Q: What is the target, and where is its site?

A: It is a carrier domain-containing protein from Bacteroidota, possibly just one domain. The site combines greasy helical residues such as I40, V43 and I59, a stretch around H108, and an acidic loop bearing E76 and D78. All structures and binding effects here come from prediction, not measurement.

Q: The binder is an antibody Fv, numbered sequentially along each chain.

Target: MQLEEVLENVKTVIDNSIGFPAKDIELEQTLFDELGIDSIDLVDILFELEHLYGIELKISDIESQARERLGDQPYEIDGVITPEGLKVISEFMTEVNPEKFVEGLTVHQLVQLFTVHSLCKIVLYRIDEEANKT

Starting design: VH: DVQLKQSGPGLVQPSQSLSITCTVSGFSLTSYDVHWVRQSPGKGLEWLGVIFDDGSTEYNAAFISRLTISKDNSKSQVFFKMNSLQANDTGIYYCGRDNLSPEIYYWGQGTSVTVSS VL: DIQMTQTTSSLSASLGDRVTISCRASQDILEFLNWYQQKPDGTVKLLIYYSDRLKSGVPSRFSGSGSGTDYSLTISNLEQEDIATYFCQQSLVFPLTFGGGTKLEIK

A model of the two together, with the target as the first chain:
Amino acid sequence: MQLEEVLENVKTVIDNSIGFPAKDIELEQTLFDELGIDSIDLVDILFELEHLYGIELKISDIESQARERLGDQPYEIDGVITPEGLKVISEFMTEVNPEKFVEGLTVHQLVQLFTVHSLCKIVLYRIDEEANKT
Amino acid sequence: DVQLKQSGPGLVQPSQSLSITCTVSGFSLTSYDVHWVRQSPGKGLEWLGVIFDDGSTEYNAAFISRLTISKDNSKSQVFFKMNSLQANDTGIYYCGRDNLSPEIYYWGQGTSVTVSS
Amino acid sequence: DIQMTQTTSSLSASLGDRVTISCRASQDILEFLNWYQQKPDGTVKLLIYYSDRLKSGVPSRFSGSGSGTDYSLTISNLEQEDIATYFCQQSLVFPLTFGGGTKLEIK
Repeated sequence: MQLEEVLENVKTVIDNSIGFPAKDIELEQTLFDELGIDSIDLVDILFELEHLYGIELKISDIESQARERLGDQPYEIDGVITPEGLKVISEFMTEVNPEKFVEGLTVHQLVQLFTVHSLCKIVLYRIDEEANKT
Repeated sequence: DVQLKQSGPGLVQPSQSLSITCTVSGFSLTSYDVHWVRQSPGKGLEWLGVIFDDGSTEYNAAFISRLTISKDNSKSQVFFKMNSLQANDTGIYYCGRDNLSPEIYYWGQGTSVTVSS
Repeated sequence: DIQMTQTTSSLSASLGDRVTISCRASQDILEFLNWYQQKPDGTVKLLIYYSDRLKSGVPSRFSGSGSGTDYSLTISNLEQEDIATYFCQQSLVFPLTFGGGTKLEIK
């Protein structure tokens, strides 16, 4: 599954969920601030994407690769991303302005930085993971 | 050493106002959010609202008409004021700090409030 | 608003037991589920955040699990200090909402 294919489906799901025209959706737009998606909208969007691809999605899946690279080192403590965690997650989330990865960033604040591209990455990660189970 | 200490004794007459001060230490009010939660026999735990690091607020819609949360960053104090108290407002009122996500990591000791005529 | 339900209001168990406390949300909360302990003196502490993550300093005999609408807190090897009321709370959307609590007593 390629990014372009996933992007078109993600745009359609967002349009259906919140009425933001799919043709005006760009990879770089933030889900919460620029598209105006709220937490309830996100639940609907993830549910539709799960149904479309036959996968399970968690918003934290973008962090799973960072956790794997860190091994035994903690990614976060009490919701606050560690300095080691920030270094690793910033290398994975190249779609996000690197100045946003400030010391003391929380896992909740990281989710608020997610873009359309970030959502596509989560979907691609889970599609690939499901393909490798067999 | 994060602490939230609450003031205010708790006997209030009906239709009067309740004021509680939450004095914090071990962190800056410009860096963290403070929530208010109450516990009552009839409704259990209820989230009342939050004051954010930037001074903006969010209130539970059930309380927004009579609740004001404010703070003085330089004094490390958060102020809770609720007007027009009735008997069903009897309960224990807590302040609590999150970690910039809405999990309440540190709780004040609680302020017991009795509303009786 | 999202309703949180703890169907068991009180639970009696023996020291050393393994106990499980259940919590159900009225809709999917994407694992934004927290567990709090309220001691008899009224002090409240966070135990678990994001469904299964242990707050620093909390004993490892506490664990959380669940997804979607169904969540659980498990206490292994029950100790006297675990006498408390346990509350779940969703943190997906304001207003934050709590379960009704489960009071744990020692036989």

The first candidate combines heavy Y105F in CDR-H3 and light L92F in CDR-L3. Y105 rests on target D78 and L92 on target S39, each hydrogen-bonding too. Does binding tighten or loosen?

A: It is predicted to loosen greatly, with no reliable pose. Either the lost hydroxyl or the added bulk could be responsible.

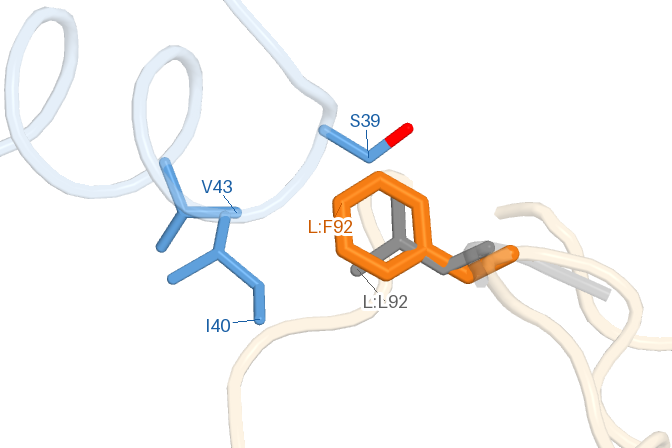
Light L92F near target S39, I40 and V43, with the old side chain gray, the new orange and the target blue. The close-ups each come from a single predicted structure, whose polar contacts are dashed; only those that persist from model to model count as bonds in the text.

Q: In CDR-H3, heavy N99 hydrogen-bonds to target D78's backbone and heavy L100 touches target Q109. Are N99Y and L100V tolerated?

A: No, predicted affinity falls sharply and the pose is uncertain. Losing the asparagine's bond may matter, but neither change is isolated.

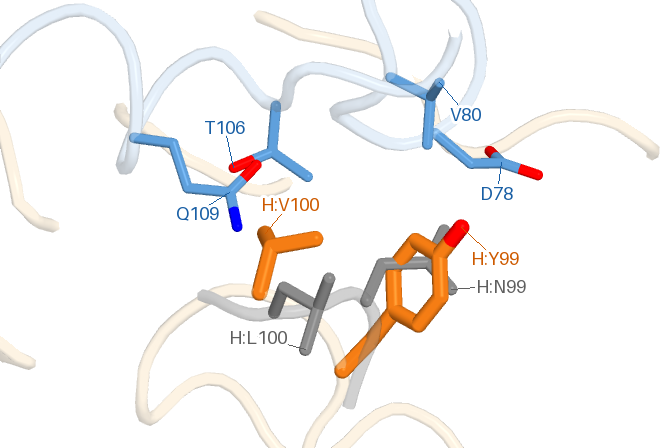
Heavy N99Y and L100V near target D78, V80, T106 and Q109.

Q: Heavy S101 in CDR-H3 contacts target H108, and light F32 in CDR-L1 contacts target I59. Does binding drop with S101R and F32L?

A: Yes, steeply in the prediction, leaving no dependable pose. Arginine may crowd the site, or leucine may cover it poorly.

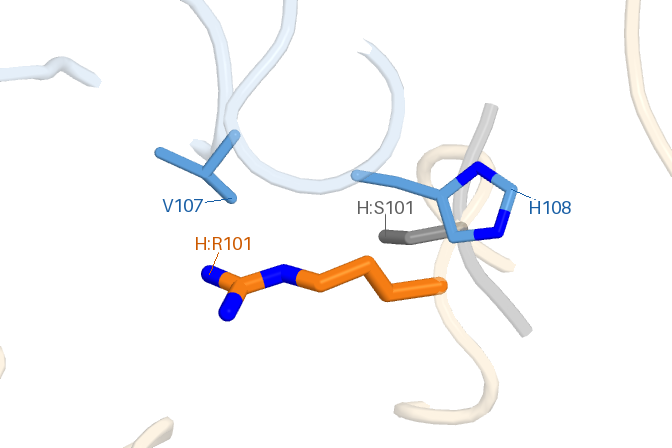
Heavy S101R near target V107 and H108.

Q: True or false: heavy Y105H, replacing that tyrosine on target D78, changes binding very little.

A: False; predicted binding improves, and this becomes the best design so far. H105 loses the backbone hydrogen bond but still lies against D78, which gains a salt bridge with light K55. The smaller ring may let that pairing form.

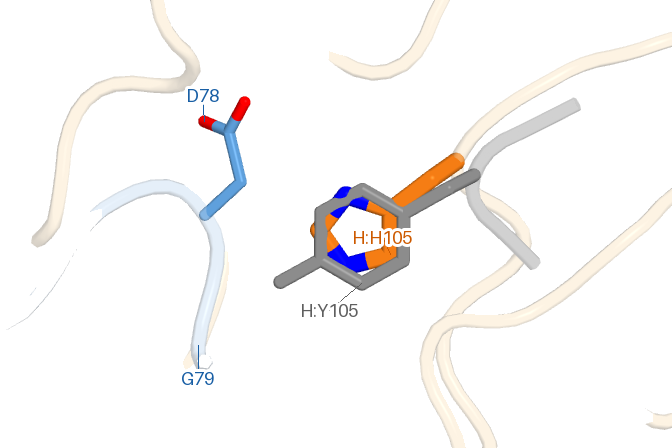
Heavy Y105H near target D78 and G79.

Q: Suppose heavy S101Y and light R53H are introduced. S101 meets target H108, while R53, in CDR-L2, forms a salt bridge with target E63 near the like-charged R67. What happens?

A: Binding is expected to weaken badly, and no trustworthy pose emerges. Histidine probably forfeits the salt bridge, and tyrosine, like arginine, may be too large at 101.

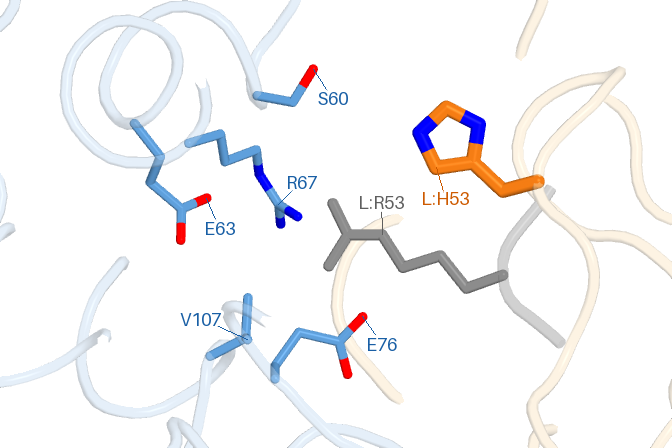
Light R53H near target S60, E63, R67, E76 and V107.

Q: Light D28 in CDR-L1 touches target V43. Light Y49, in the framework, lies along target E76, D78 and G79, hydrogen-bonding to them. Do D28W and Y49N tighten or loosen binding?

A: They loosen it greatly in the model, which finds no convincing pose. Asparagine probably lacks tyrosine's reach, though tryptophan could also interfere.

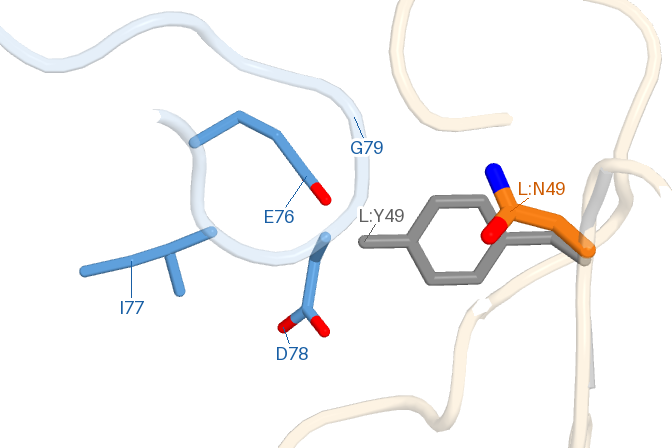
Light Y49N, overlaid on the earlier pose, near target E76, I77, D78 and G79.

Q: Light F32 now only grazes target H108, and light Y50 in CDR-L2 has no consistent contact. Are F32W and Y50W tolerated?

A: Yes, predicted affinity even improves, and both are carried forward. W32 reaches target V111, and W50 meets V107 and H108. Light E31 also gains contact with target K58, and light L92 with V43. The broader rings plausibly fill vacant space, though their separate contributions are unknown.

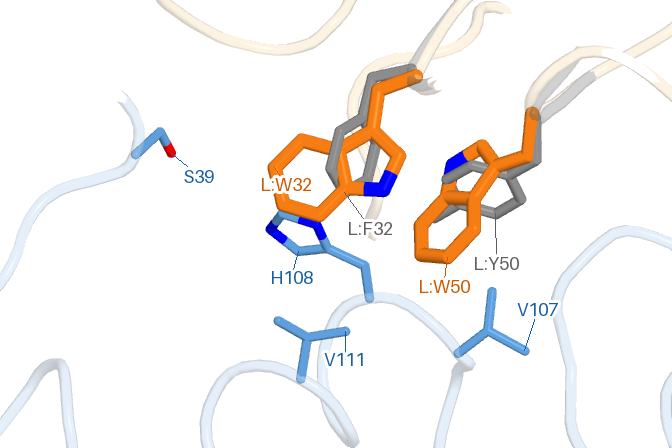
Light F32W and Y50W near target S39, V107, H108 and V111.

Q: In CDR-L2, light L54 brushes target D78, and light S56 hydrogen-bonds to it through backbone and side chain. Does binding drop with L54N and S56L?

A: No, predicted binding stays about level, and neither is kept. N54 remains marginal, while L56 retains the backbone bond and touches target I77, perhaps offsetting the lost hydroxyl.

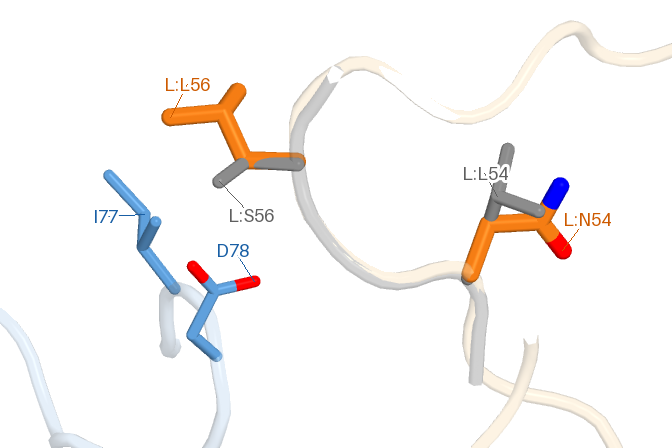
Light L54N and S56L near target I77 and D78.

Q: Light E31 in CDR-L1 rests on target K58, and light Y49 on the acidic loop. True or false: E31P with Y49T changes little.

A: False; computed binding deteriorates severely, with no settled pose. Proline may distort CDR-L1, and threonine probably cannot replace the ring.

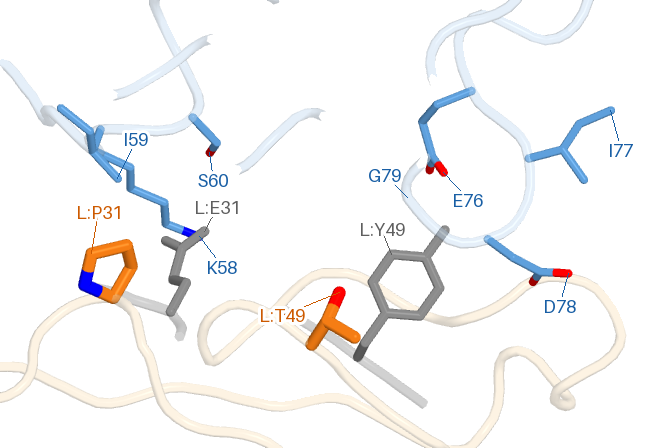
Light E31P and Y49T near target K58, I59, S60, E76, D78 and G79.

Q: Suppose light L92F comes alone. The leucine contacts target S39 and V43, and its backbone bonds to S39. What happens?

A: Predicted binding weakens greatly and the pose becomes unreliable. A rigid ring seems to fit poorly against this helix, which may also explain the first candidate's result.

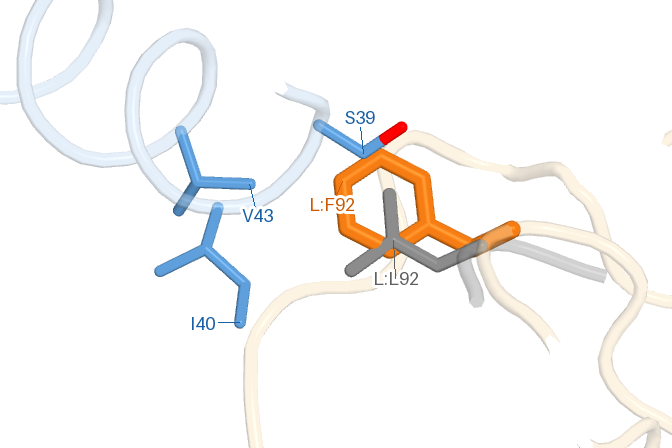
Light L92F near target S39, I40 and V43.

Q: Does light E31W, replacing the glutamate against target K58, tighten or loosen binding?

A: It loosens it greatly in the prediction, without a credible pose. Like proline, tryptophan removes a negative charge that probably suits the lysine, and it adds bulk.

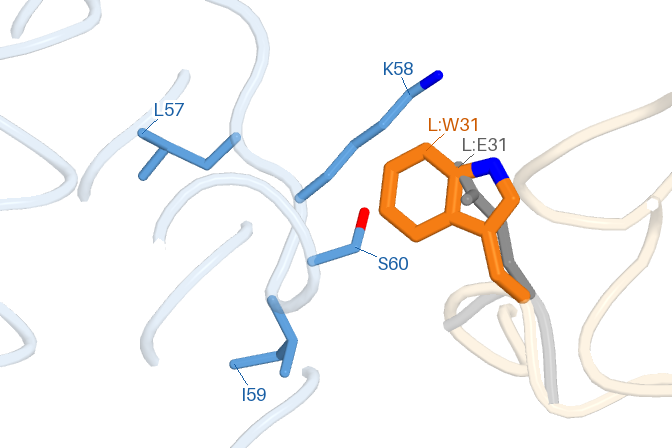
Light E31W, overlaid on the earlier pose, near target L57, K58, I59 and S60.

Q: Light Y49 and S56 both hydrogen-bond to the target's acidic loop. Are Y49L and S56P tolerated?

A: No, much predicted affinity is lost, along with any firm pose. Leucine lacks tyrosine's hydroxyl, and proline cannot donate a backbone hydrogen bond; either could matter.

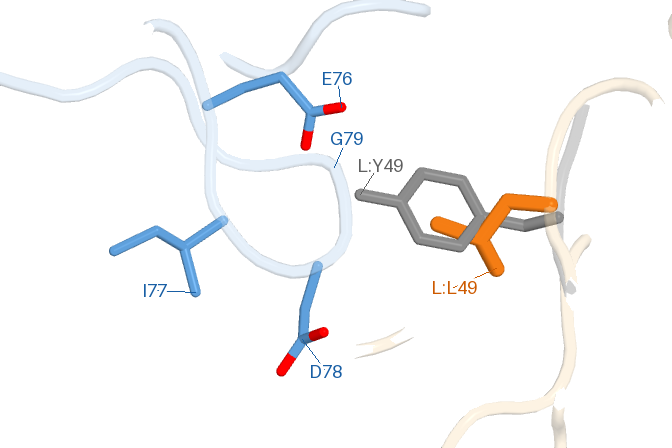
Light Y49L, overlaid on the earlier pose, near target E76, I77, D78 and G79.

Q: Heavy P102 in CDR-H3 leans on target H108, and light S56 bonds to target D78. Does binding drop with P102H and S56H?

A: Yes, heavily in the model, and the pose is uncertain. Proline may shape CDR-H3, or histidine may fit badly at 56.

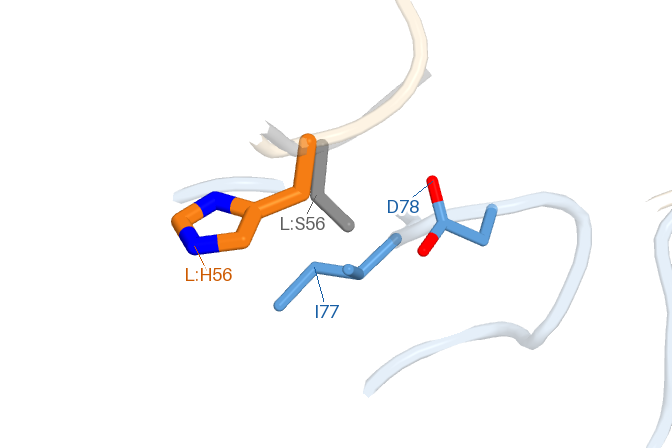
Light S56H, overlaid on the earlier pose, near target I77 and D78.

Q: Heavy L100 now only skims target T106, H108 and Q109, as light L54 does D78. True or false: L100G with L54S changes little.

A: False; predicted binding improves, and both join the best design so far. G100's backbone hydrogen-bonds to target Q109, while S54 stays peripheral. Heavy S101 gains a bond to target T106, light W32 reaches H108, and light W50 reaches I59. Glycine may let the loop settle closer, though the serine could contribute.

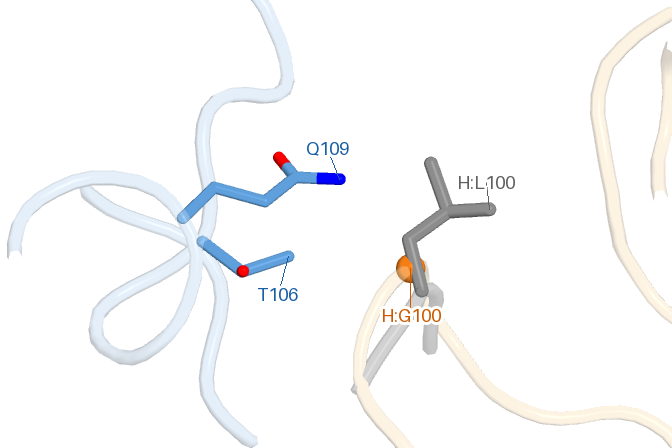
Heavy L100G near target T106 and Q109.

Q: Suppose heavy H105A and light L92K replace the side chains on target D78 and on S39 and V43, respectively. What happens?

A: Binding is expected to weaken greatly, with no clear pose. Alanine probably leaves a gap, and lysine brings charge to a greasy patch.

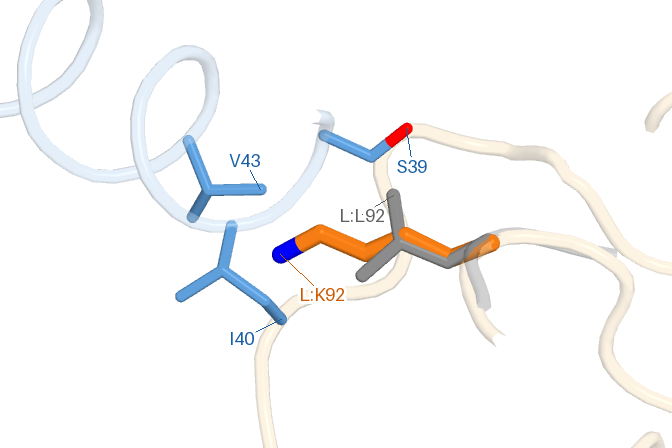
Light L92K, overlaid on the earlier pose, near target S39, I40 and V43.

Q: Does light S56T, at the serine bonded to target D78, tighten or loosen binding?

A: Seemingly neither, in the prediction, so serine stays. Threonine keeps the backbone and side-chain bonds, presumably because it also has a hydroxyl.

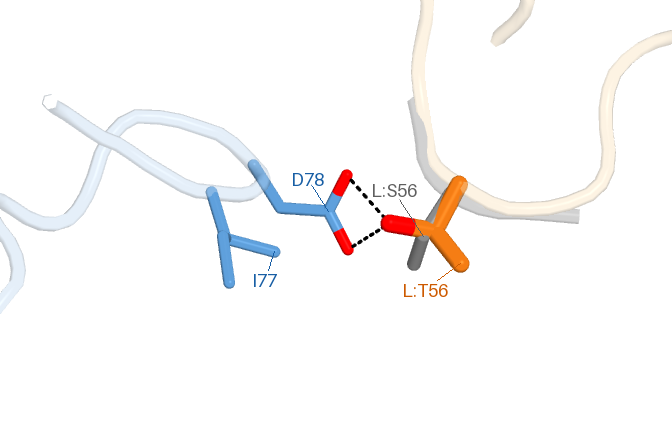
Light S56T near target I77 and D78.

Q: Which design is best overall?

A: The one with heavy L100G and Y105H and light F32W, Y50W and L54S. Its modelled interface is confident, and it is predicted to bind far better than the start.

Final design: VH: DVQLKQSGPGLVQPSQSLSITCTVSGFSLTSYDVHWVRQSPGKGLEWLGVIFDDGSTEYNAAFISRLTISKDNSKSQVFFKMNSLQANDTGIYYCGRDNGSPEIHYWGQGTSVTVSS VL: DIQMTQTTSSLSASLGDRVTISCRASQDILEWLNWYQQKPDGTVKLLIYWSDRSKSGVPSRFSGSGSGTDYSLTISNLEQEDIATYFCQQSLVFPLTFGGGTKLEIK

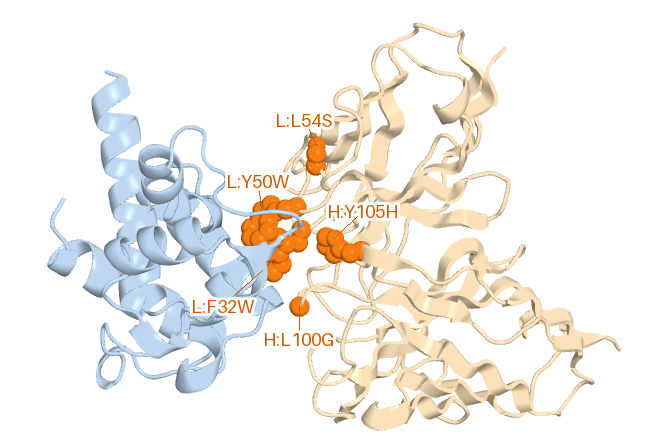
The final complex, with the target pale blue, the binder pale orange and changed side chains as orange spheres.

Q: What does this target want from a binder?

A: Around its acidic loop, the predictions favor hydrogen-bonding and positive partners: heavy N99 and light Y49, R53, K55 and serine or threonine at 56, with heavy H105 alongside. They favor broad rings at light 32 and 50 over target I59, V107, H108 and V111, small residues at heavy 100 and 101, and aliphatic light L30, L92 and V93 along the target's S39 helix.

They argue against phenylalanine at light 92 and tryptophan at light 31. Shrinking light Y49 or enlarging heavy S101 also looks risky, though those changes appear only in pairs.